Scientist: How does a small protein grip a surface that mixes greasy patches, exposed backbone and charged side chains? That is the problem on this N-acetyltransferase domain-containing protein, whose sequence is: MAVSDIEIRDDRAAGRLEGVTAGEVVGRIEYFVLEAPARALVPVHTIVEPAHEGQGIAGSLARELYGIARREGVTVAPLCPYVVKWAERHPDEAPAADPELLRAAKEWLVAHPGLF

The starting minibinder is: QTNDELILELKGMLNSHNILLFTEEQIEELKKKLEEIEKKIPSEERKEIIKKYREYLNGSPIEIEELSEKQIEVFDKLVELFEKETGKDYLDYY

The two are predicted to dock like this:
Amino acid sequence: MAVSDIEIRDDRAAGRLEGVTAGEVVGRIEYFVLEAPARALVPVHTIVEPAHEGQGIAGSLARELYGIARREGVTVAPLCPYVVKWAERHPDEAPAADPELLRAAKEWLVAHPGLF
Amino acid sequence: QTNDELILELKGMLNSHNILLFTEEQIEELKKKLEEIEKKIPSEERKEIIKKYREYLNGSPIEIEELSEKQIEVFDKLVELFEKETGKDYLDYY
Repeated sequence: MAVSDIEIRDDRAAGRLEGVTAGEVVGRIEYFVLEAPARALVPVHTIVEPAHEGQGIAGSLARELYGIARREGVTVAPLCPYVVKWAERHPDEAPAADPELLRAAKEWLVAHPGLF
Repeated sequence: QTNDELILELKGMLNSHNILLFTEEQIEELKKKLEEIEKKIPSEERKEIIKKYREYLNGSPIEIEELSEKQIEVFDKLVELFEKETGKDYLDYY
């Protein structure tokens, strides 16, 4: 009964990658786009609705986020612990971000405390 | 009733905001949750890790890399406890 039939949509303007099943958002990755020193998608929250736990939704979202970045030619610089751990388990799908890029992402997030 | 409450608290921590904390309200809320989980953890080693993370929440922003690394370290230990108590793989579960 895993994640079959989940639709994943990217609301780039809102910085949300949403998992939808039966017309309902059941999980999401919230991210921002870092522009310097290089363009990157920075996941900061991974949220799965409690009623839909046990279905692998967060993993499907993480995989799609890296897929989007690959198709756009940009990096994922993960700050969200779920995505960090997912990437460690999937190094063939999740290229590591440069440490300088990760530092810039962390500094940006700390400088904008009201966004998340 | 101790195991079910621990599992609920662990799921709350794992499914809530898992980013760098930067407002006093967010930091205080996390400190309260960590204190409650610390009381329920049976392992003294894991208790000590949670305690160390609570202490780092008072740290200076100048140490952002260390804070973020400690945040991940605490998250890893919460994941280990979740997997021990539920028998489920954290990454596949969510």

Colleague: Its first helix and the following loop lie along the target strand from V44 to V48. Its fourth helix crosses target P81, K85 and K106, and its tail reaches the target's E53 to A58 stretch. Every structure and outcome here is computed, with a prediction rather than an experiment deciding each verdict.

Scientist: Is binding enhanced by F22→W + Y90→H?

Colleague: No, it is predicted to be greatly diminished. Binder F22 rests on target L109, and binder Y90 on target Y82. The mutant has no reliable docking, so I can't tell whether the bulkier ring or the more polar one is responsible.

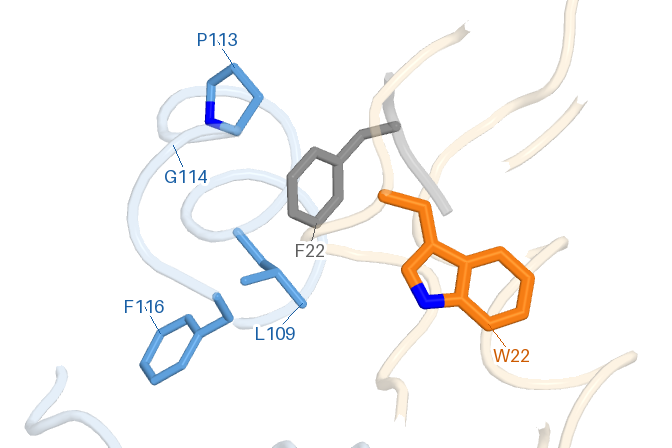
F22→W overlaid on the earlier pose near target L109, P113 and F116, with the old side chain gray, the new one orange and target residues blue. In every panel, a dashed line is a polar contact in that particular model; only those that persist from model to model count as bonds in the text.

Scientist: Does N18→F + Y90→V bind more tightly than the starting design?

Colleague: No, less tightly, by prediction. Binder N18 sits against target P81, whereas phenylalanine only grazes it and V44. Valine hardly reaches target Y82. Both loop positions lose packing, which may outweigh the contacts gained elsewhere.

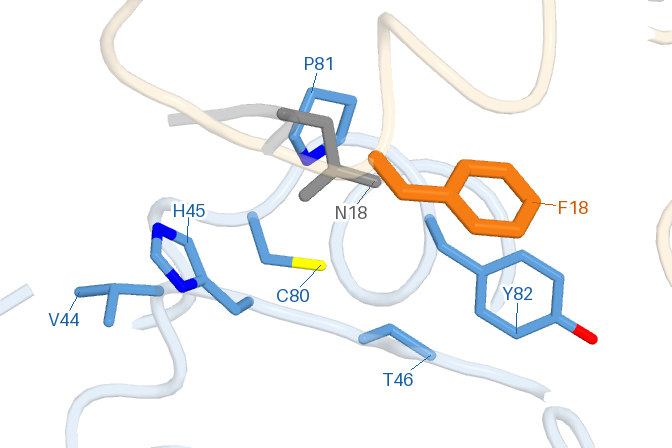
N18→F beside target V44, H45 and P81.

Scientist: Would I72→W + L91→W bind weaker or stronger?

Colleague: Much weaker, the prediction says. Helix residue I72 touches target P81, and tail residue L91 nestles among target Y82, K85, W86 and R89. Tryptophan may crowd either spot, but no trustworthy pose emerges to show it.

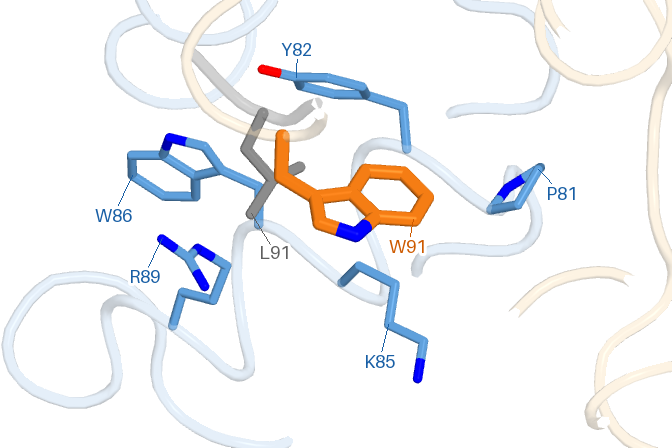
L91→W among target Y82, K85, W86 and R89.

Scientist: Does E65→W + D92→L leave affinity intact?

Colleague: No, predicted affinity drops sharply. Binder E65 forms a salt bridge with target K106, which tryptophan cannot do. Binder D92 bonds to target G56 through its backbone, which leucine could in principle preserve. The mutant's placement is too uncertain to separate them.

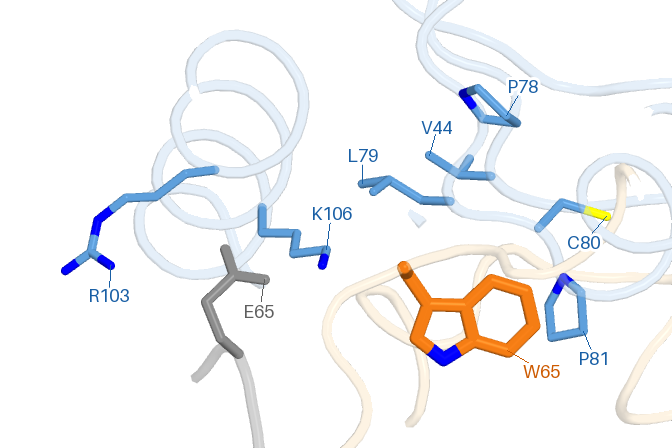
E65→W overlaid on the earlier pose near target R103 and K106.

Scientist: Does I19→T + Y94→V make the association less stable?

Colleague: Yes, it is modelled as less stable. Binder I19 covers target V44 and H45, but threonine keeps only H45. At the tail's tip, valine retains the backbone bonds and target V48, trading E53 for A58 and Y82. Binder N15 also loses its hydrogen bond to target V48, so the cost may lie along the strand.

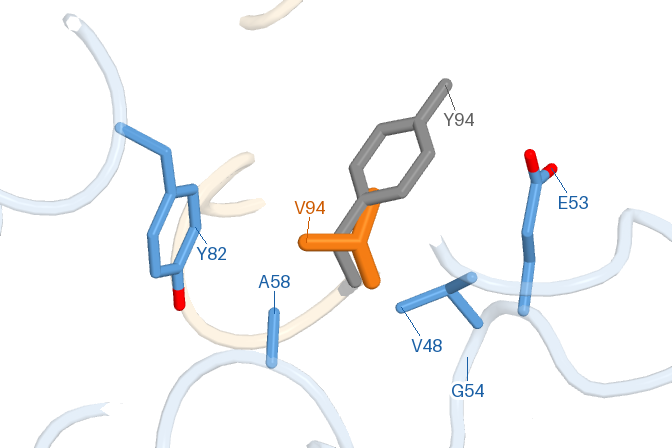
Y94→V near target V48, E53, A58 and Y82.

Scientist: Is binding enhanced by S16→A + I72→Q?

Colleague: Yes, it is predicted to be enhanced, and this becomes the best design so far. Binder position 16 has no lasting target contact either way. Q72 keeps isoleucine's packing on target P81, adds V84 and hydrogen-bonds to P81's backbone. Glutamine offers both a carbon stem and a polar tip, a plausible advantage, though alanine may help by stabilizing the first helix. Binder E83 also gains a salt bridge to target R89.

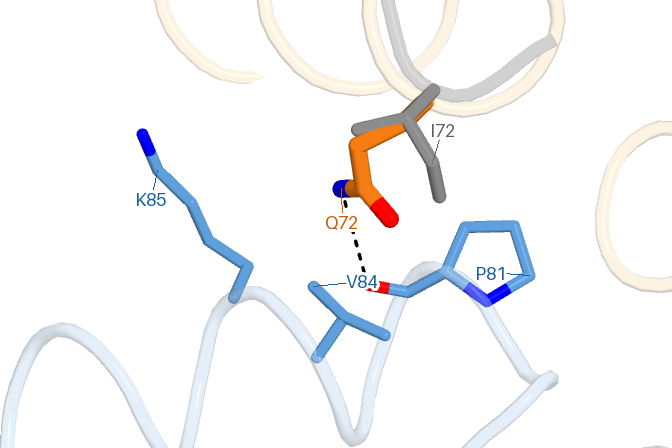
I72→Q beside target P81, V84 and K85.

Scientist: Building on that, does I64→V + E83→M bind more tightly?

Colleague: No, less tightly in the model. Binder I64 spans target K106 and V110, while the shorter valine reaches only V110. Uncharged methionine gives up the bridge to target R89. Either loss could matter.

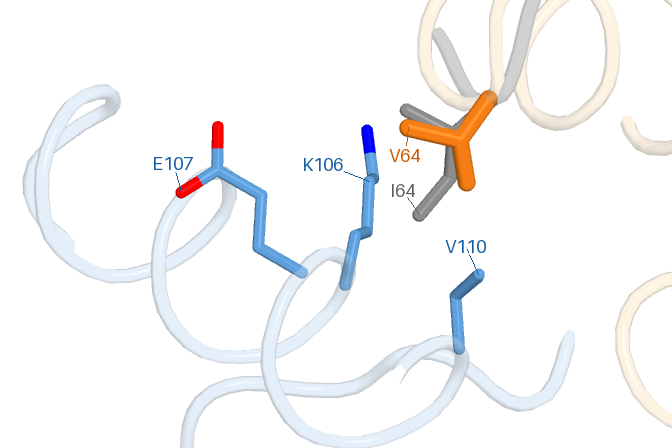
I64→V near target K106 and V110.

Scientist: Would N18→P + F22→L + D89→Q be weaker or stronger?

Colleague: Weaker, most likely. Proline packs against target H45, which binder N18 only brushes in the best design so far. But leucine loses the ring's contact with target L109, and glutamine reduces the salt bridge with target R89 to a hydrogen bond. Those losses may exceed the gain.

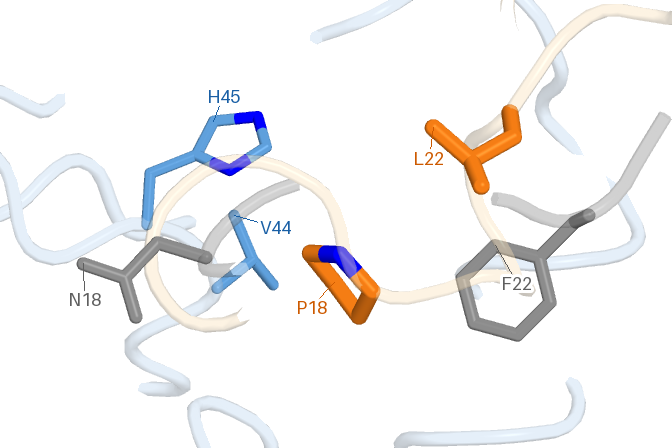
N18→P + F22→L, with the old binder overlaid on the new pose, near target V44 and H45.

Scientist: Does E83→F + Y94→E leave affinity intact?

Colleague: No, computed affinity falls steeply, and no dependable pose remains. Phenylalanine removes the charge facing target R89. Binder Y94 lies among target V48, E53, A58 and Y82, so glutamate there would put an acid beside another acid in largely nonpolar surroundings.

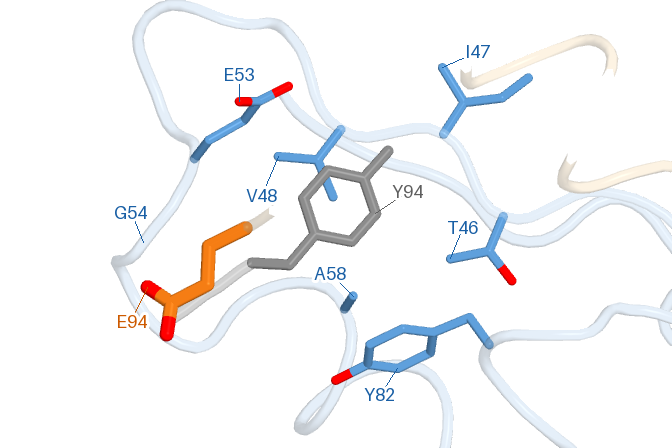
Y94→E near target V48, E53, A58 and Y82.

Scientist: Does I19→L + I64→D + Y94→L destabilize the association?

Colleague: Yes, it is predicted to be less stable. L19 still touches target H45, and L94 keeps tyrosine's packing partners, though not its hydrogen bond to target V48. D64 loses both target K106 and V110, making it my main suspect, although it isn't changed alone.

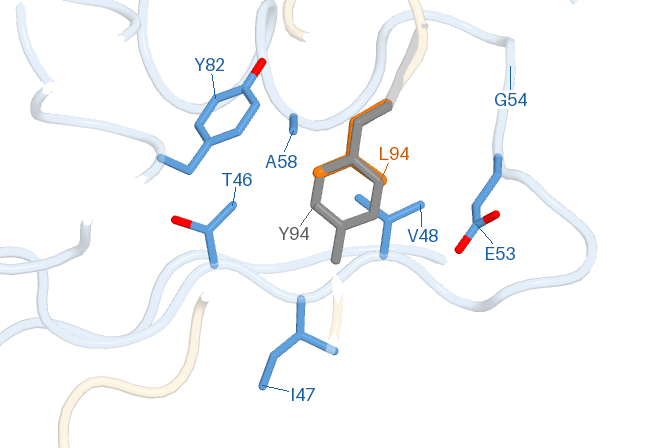
Y94→L near target V48, E53, A58 and Y82.

Scientist: Is binding enhanced by D92→E + Y94→I?

Colleague: No, it is predicted to be essentially unaltered, and the mutant isn't carried forward. E92 swaps a backbone bond with target G56 for a hydrogen bond to target H90. I94 packs on target V48 and Y82 and bonds to I57's backbone. So the tip needn't be aromatic, at least alongside E92.

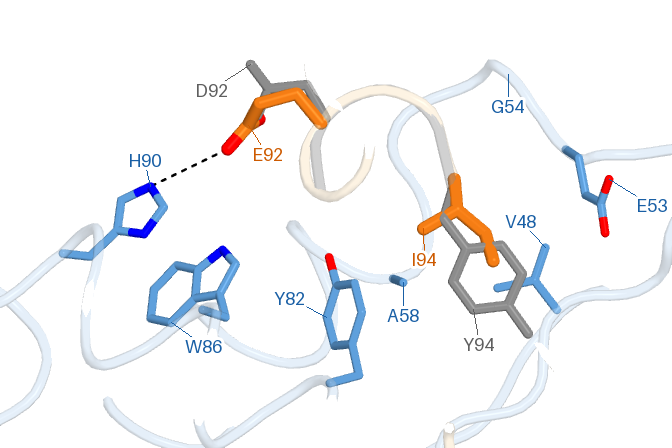
D92→E + Y94→I near target V48, Y82 and H90.

Scientist: Does I64→Q + Y93→Q bind more tightly than the best design so far?

Colleague: No, less tightly, as modelled. Q64 keeps target V110 but loses K106. Q93 retains a backbone bond to target G54, without tyrosine's packing there or the bond to Q55. The binder's E65 salt bridge and Q72 hydrogen bond also disappear, suggesting that the fourth helix sits less well.

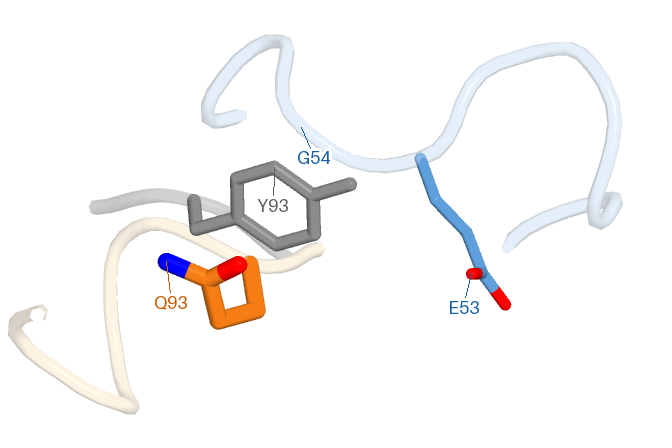
Y93→Q beside target E53 and G54.

Scientist: Would K11→L + L21→I be weaker or stronger?

Colleague: Much stronger, by prediction, making it the best design so far. L11 gives up lysine's salt bridge to target E53. However, loop residue L21 has no persistent contact, whereas I21 settles against target L109, P113 and F116. Binder N18 also gains a hydrogen bond to target V44's backbone. Branching nearer the backbone may seat this loop on the greasy patch, though L11 could contribute indirectly.

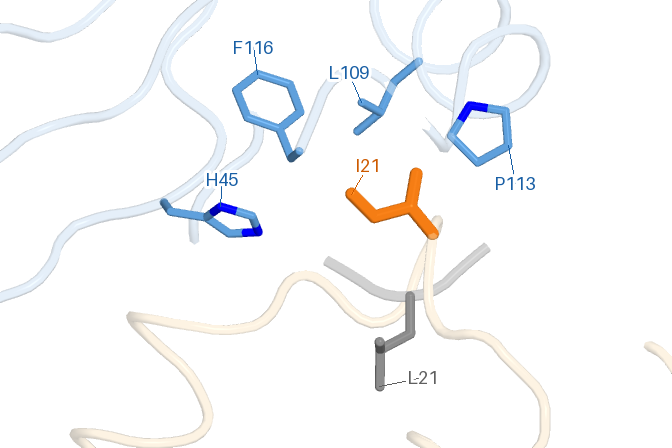
L21→I against target L109, P113 and F116.

Scientist: From that design, does L14→R + N18→Q leave affinity intact?

Colleague: No, predicted affinity drops heavily. Binder N18 now hydrogen-bonds to the backbones of target V44 and L79, and the longer glutamine loses both, engaging H45 instead. Asparagine's reach seems to fit here. Helix position 14 makes only glancing contacts either way, but arginine could still disturb the binder.

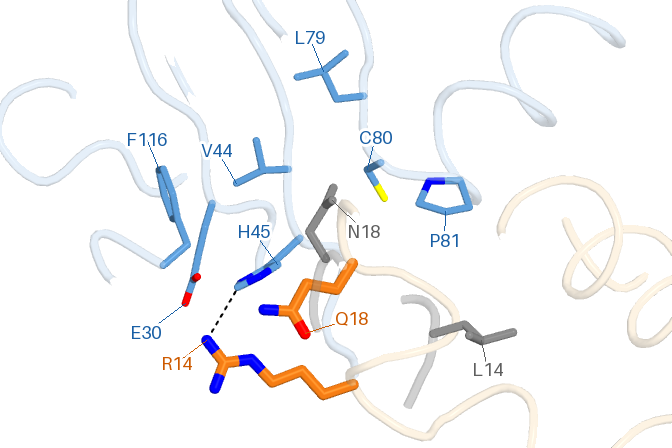
L14→R + N18→Q near target V44, H45, L79 and F116.

Scientist: Does I21→W + I64→K make the association less stable?

Colleague: Yes, far less stable in the prediction. W21 merely skims target G114 and F116, losing L109 and P113, and binder N18 loses its bonds to target V44 and L79. K64 makes no lasting contact, perhaps repelled by target K106. Both nonpolar anchors are disrupted together.

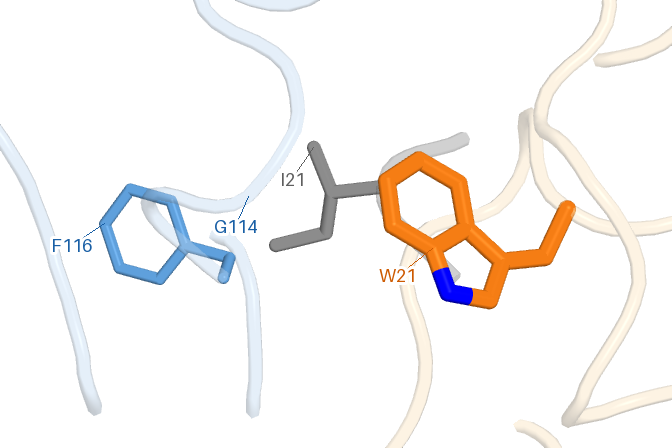
I21→W near target G114 and F116, with the old binder overlaid on the new pose.

Scientist: Is binding enhanced by N15→H + I21→V?

Colleague: No, it is predicted to be greatly diminished. H15 keeps the backbone pairing with target T46 and adds contacts there and at Y82, though binder Y94 loses T46. V21 holds target L109 but misses P113 and F116. Valine is branched like isoleucine, so length probably matters too.

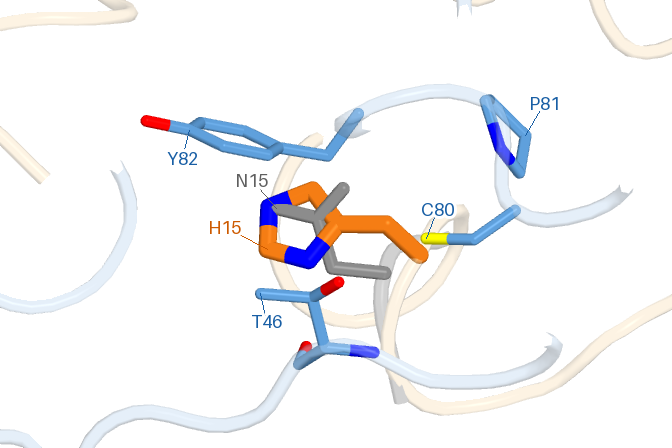
N15→H near target T46 and Y82.

Scientist: Does L20→M + E83→R bind more tightly?

Colleague: No, the model has it binding less tightly. Loop residue L20 rests on target K106 and L109, while methionine only brushes L109 and V110. Binder R83 faces target R89, replacing a salt bridge with likely repulsion.

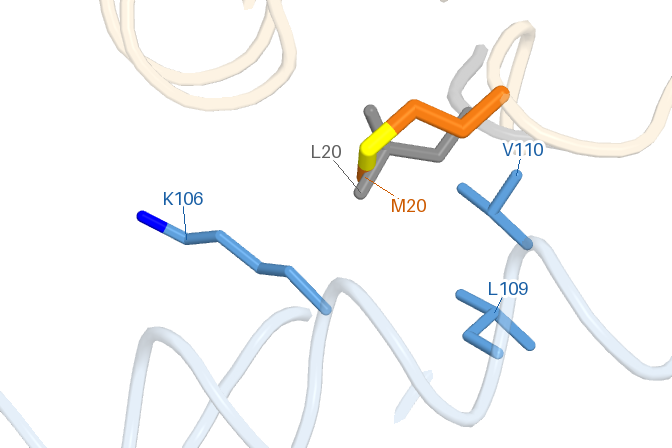
L20→M near target K106, L109 and V110.

Scientist: Would N15→Q + A16→E + Y90→D be weaker or stronger?

Colleague: Much weaker, most likely, with no credible docking. Binder N15 pairs with target T46's backbone, A16 now touches target I47, and Y90 lies on target Y82. Acids probably suit those last two nonpolar contacts poorly, but I can't apportion the effect.

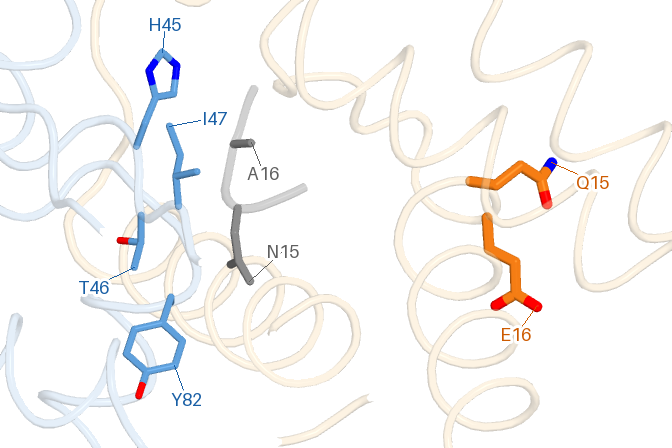
N15→Q + A16→E overlaid on the earlier pose near target T46, I47 and Y82.

Scientist: Does Q71→H + E80→D + L91→A leave affinity intact?

Colleague: Predicted affinity actually increases, so these changes are kept. H71 touches target P81 less than glutamine does, and binder position 80 has no steady contact either way. A91 keeps the backbone bond to target Y82 and the packing on W86, but sheds the packing on Y82, K85 and R89. Binder N18 gains target L109, and binder D92 bonds to target H90. These contacts don't clearly explain the improvement.

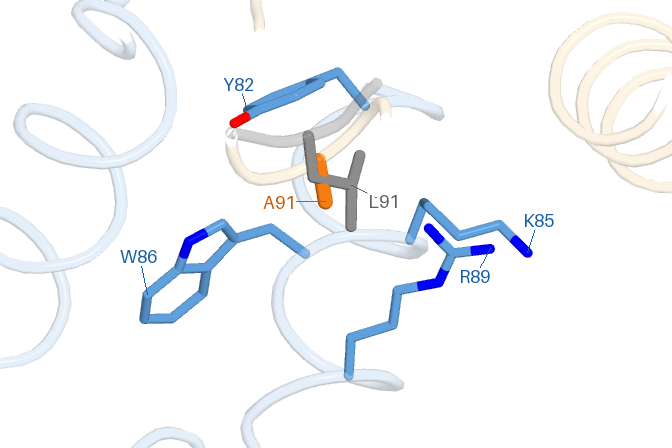
L91→A near target Y82, K85, W86 and R89.

Scientist: Which design is best overall?

Colleague: That one, which is predicted to bind far better than the start, with a confidently modelled interface. It carries K11→L + S16→A + L21→I + Q71→H + I72→Q + E80→D + L91→A, and its sequence is: QTNDELILELLGMLNAHNILIFTEEQIEELKKKLEEIEKKIPSEERKEIIKKYREYLNGSPIEIEELSEKHQEVFDKLVDLFEKETGKDYADYY

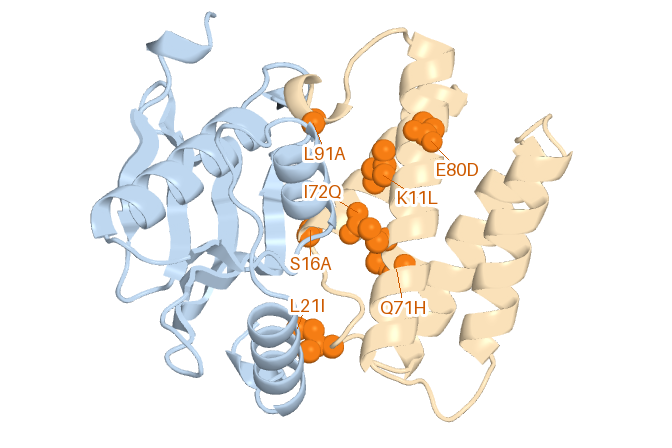
The final complex, with the target pale blue, the binder pale orange and side chains that differ from the start as orange spheres.

Scientist: So what does this target want from a binder?

Colleague: The changes come in groups, so each preference is an inference. The predictions favor well-fitted aliphatic side chains at binder positions 20, 21 and 64, covering target K106, L109, V110 and P113, with isoleucine at 21 and 64. They favor amides that reach the target's backbone: binder N18 for V44 and L79, and Q72 for P81, with N15 pairing along T46.

The favored designs also keep acids at binder positions 65, 76, 83 and 89, facing target R103, K106, K85 and R89. Binder F75 and Y90 put rings against target Y82, and Y93 holds the tail along target G54 to G56. Position 91 can be small, and 94 seems to want a sizeable, mostly nonpolar side chain. The predictions argue against tryptophan at the interface positions tried, charges at 64, 90 or 94, and losing the acid at 83.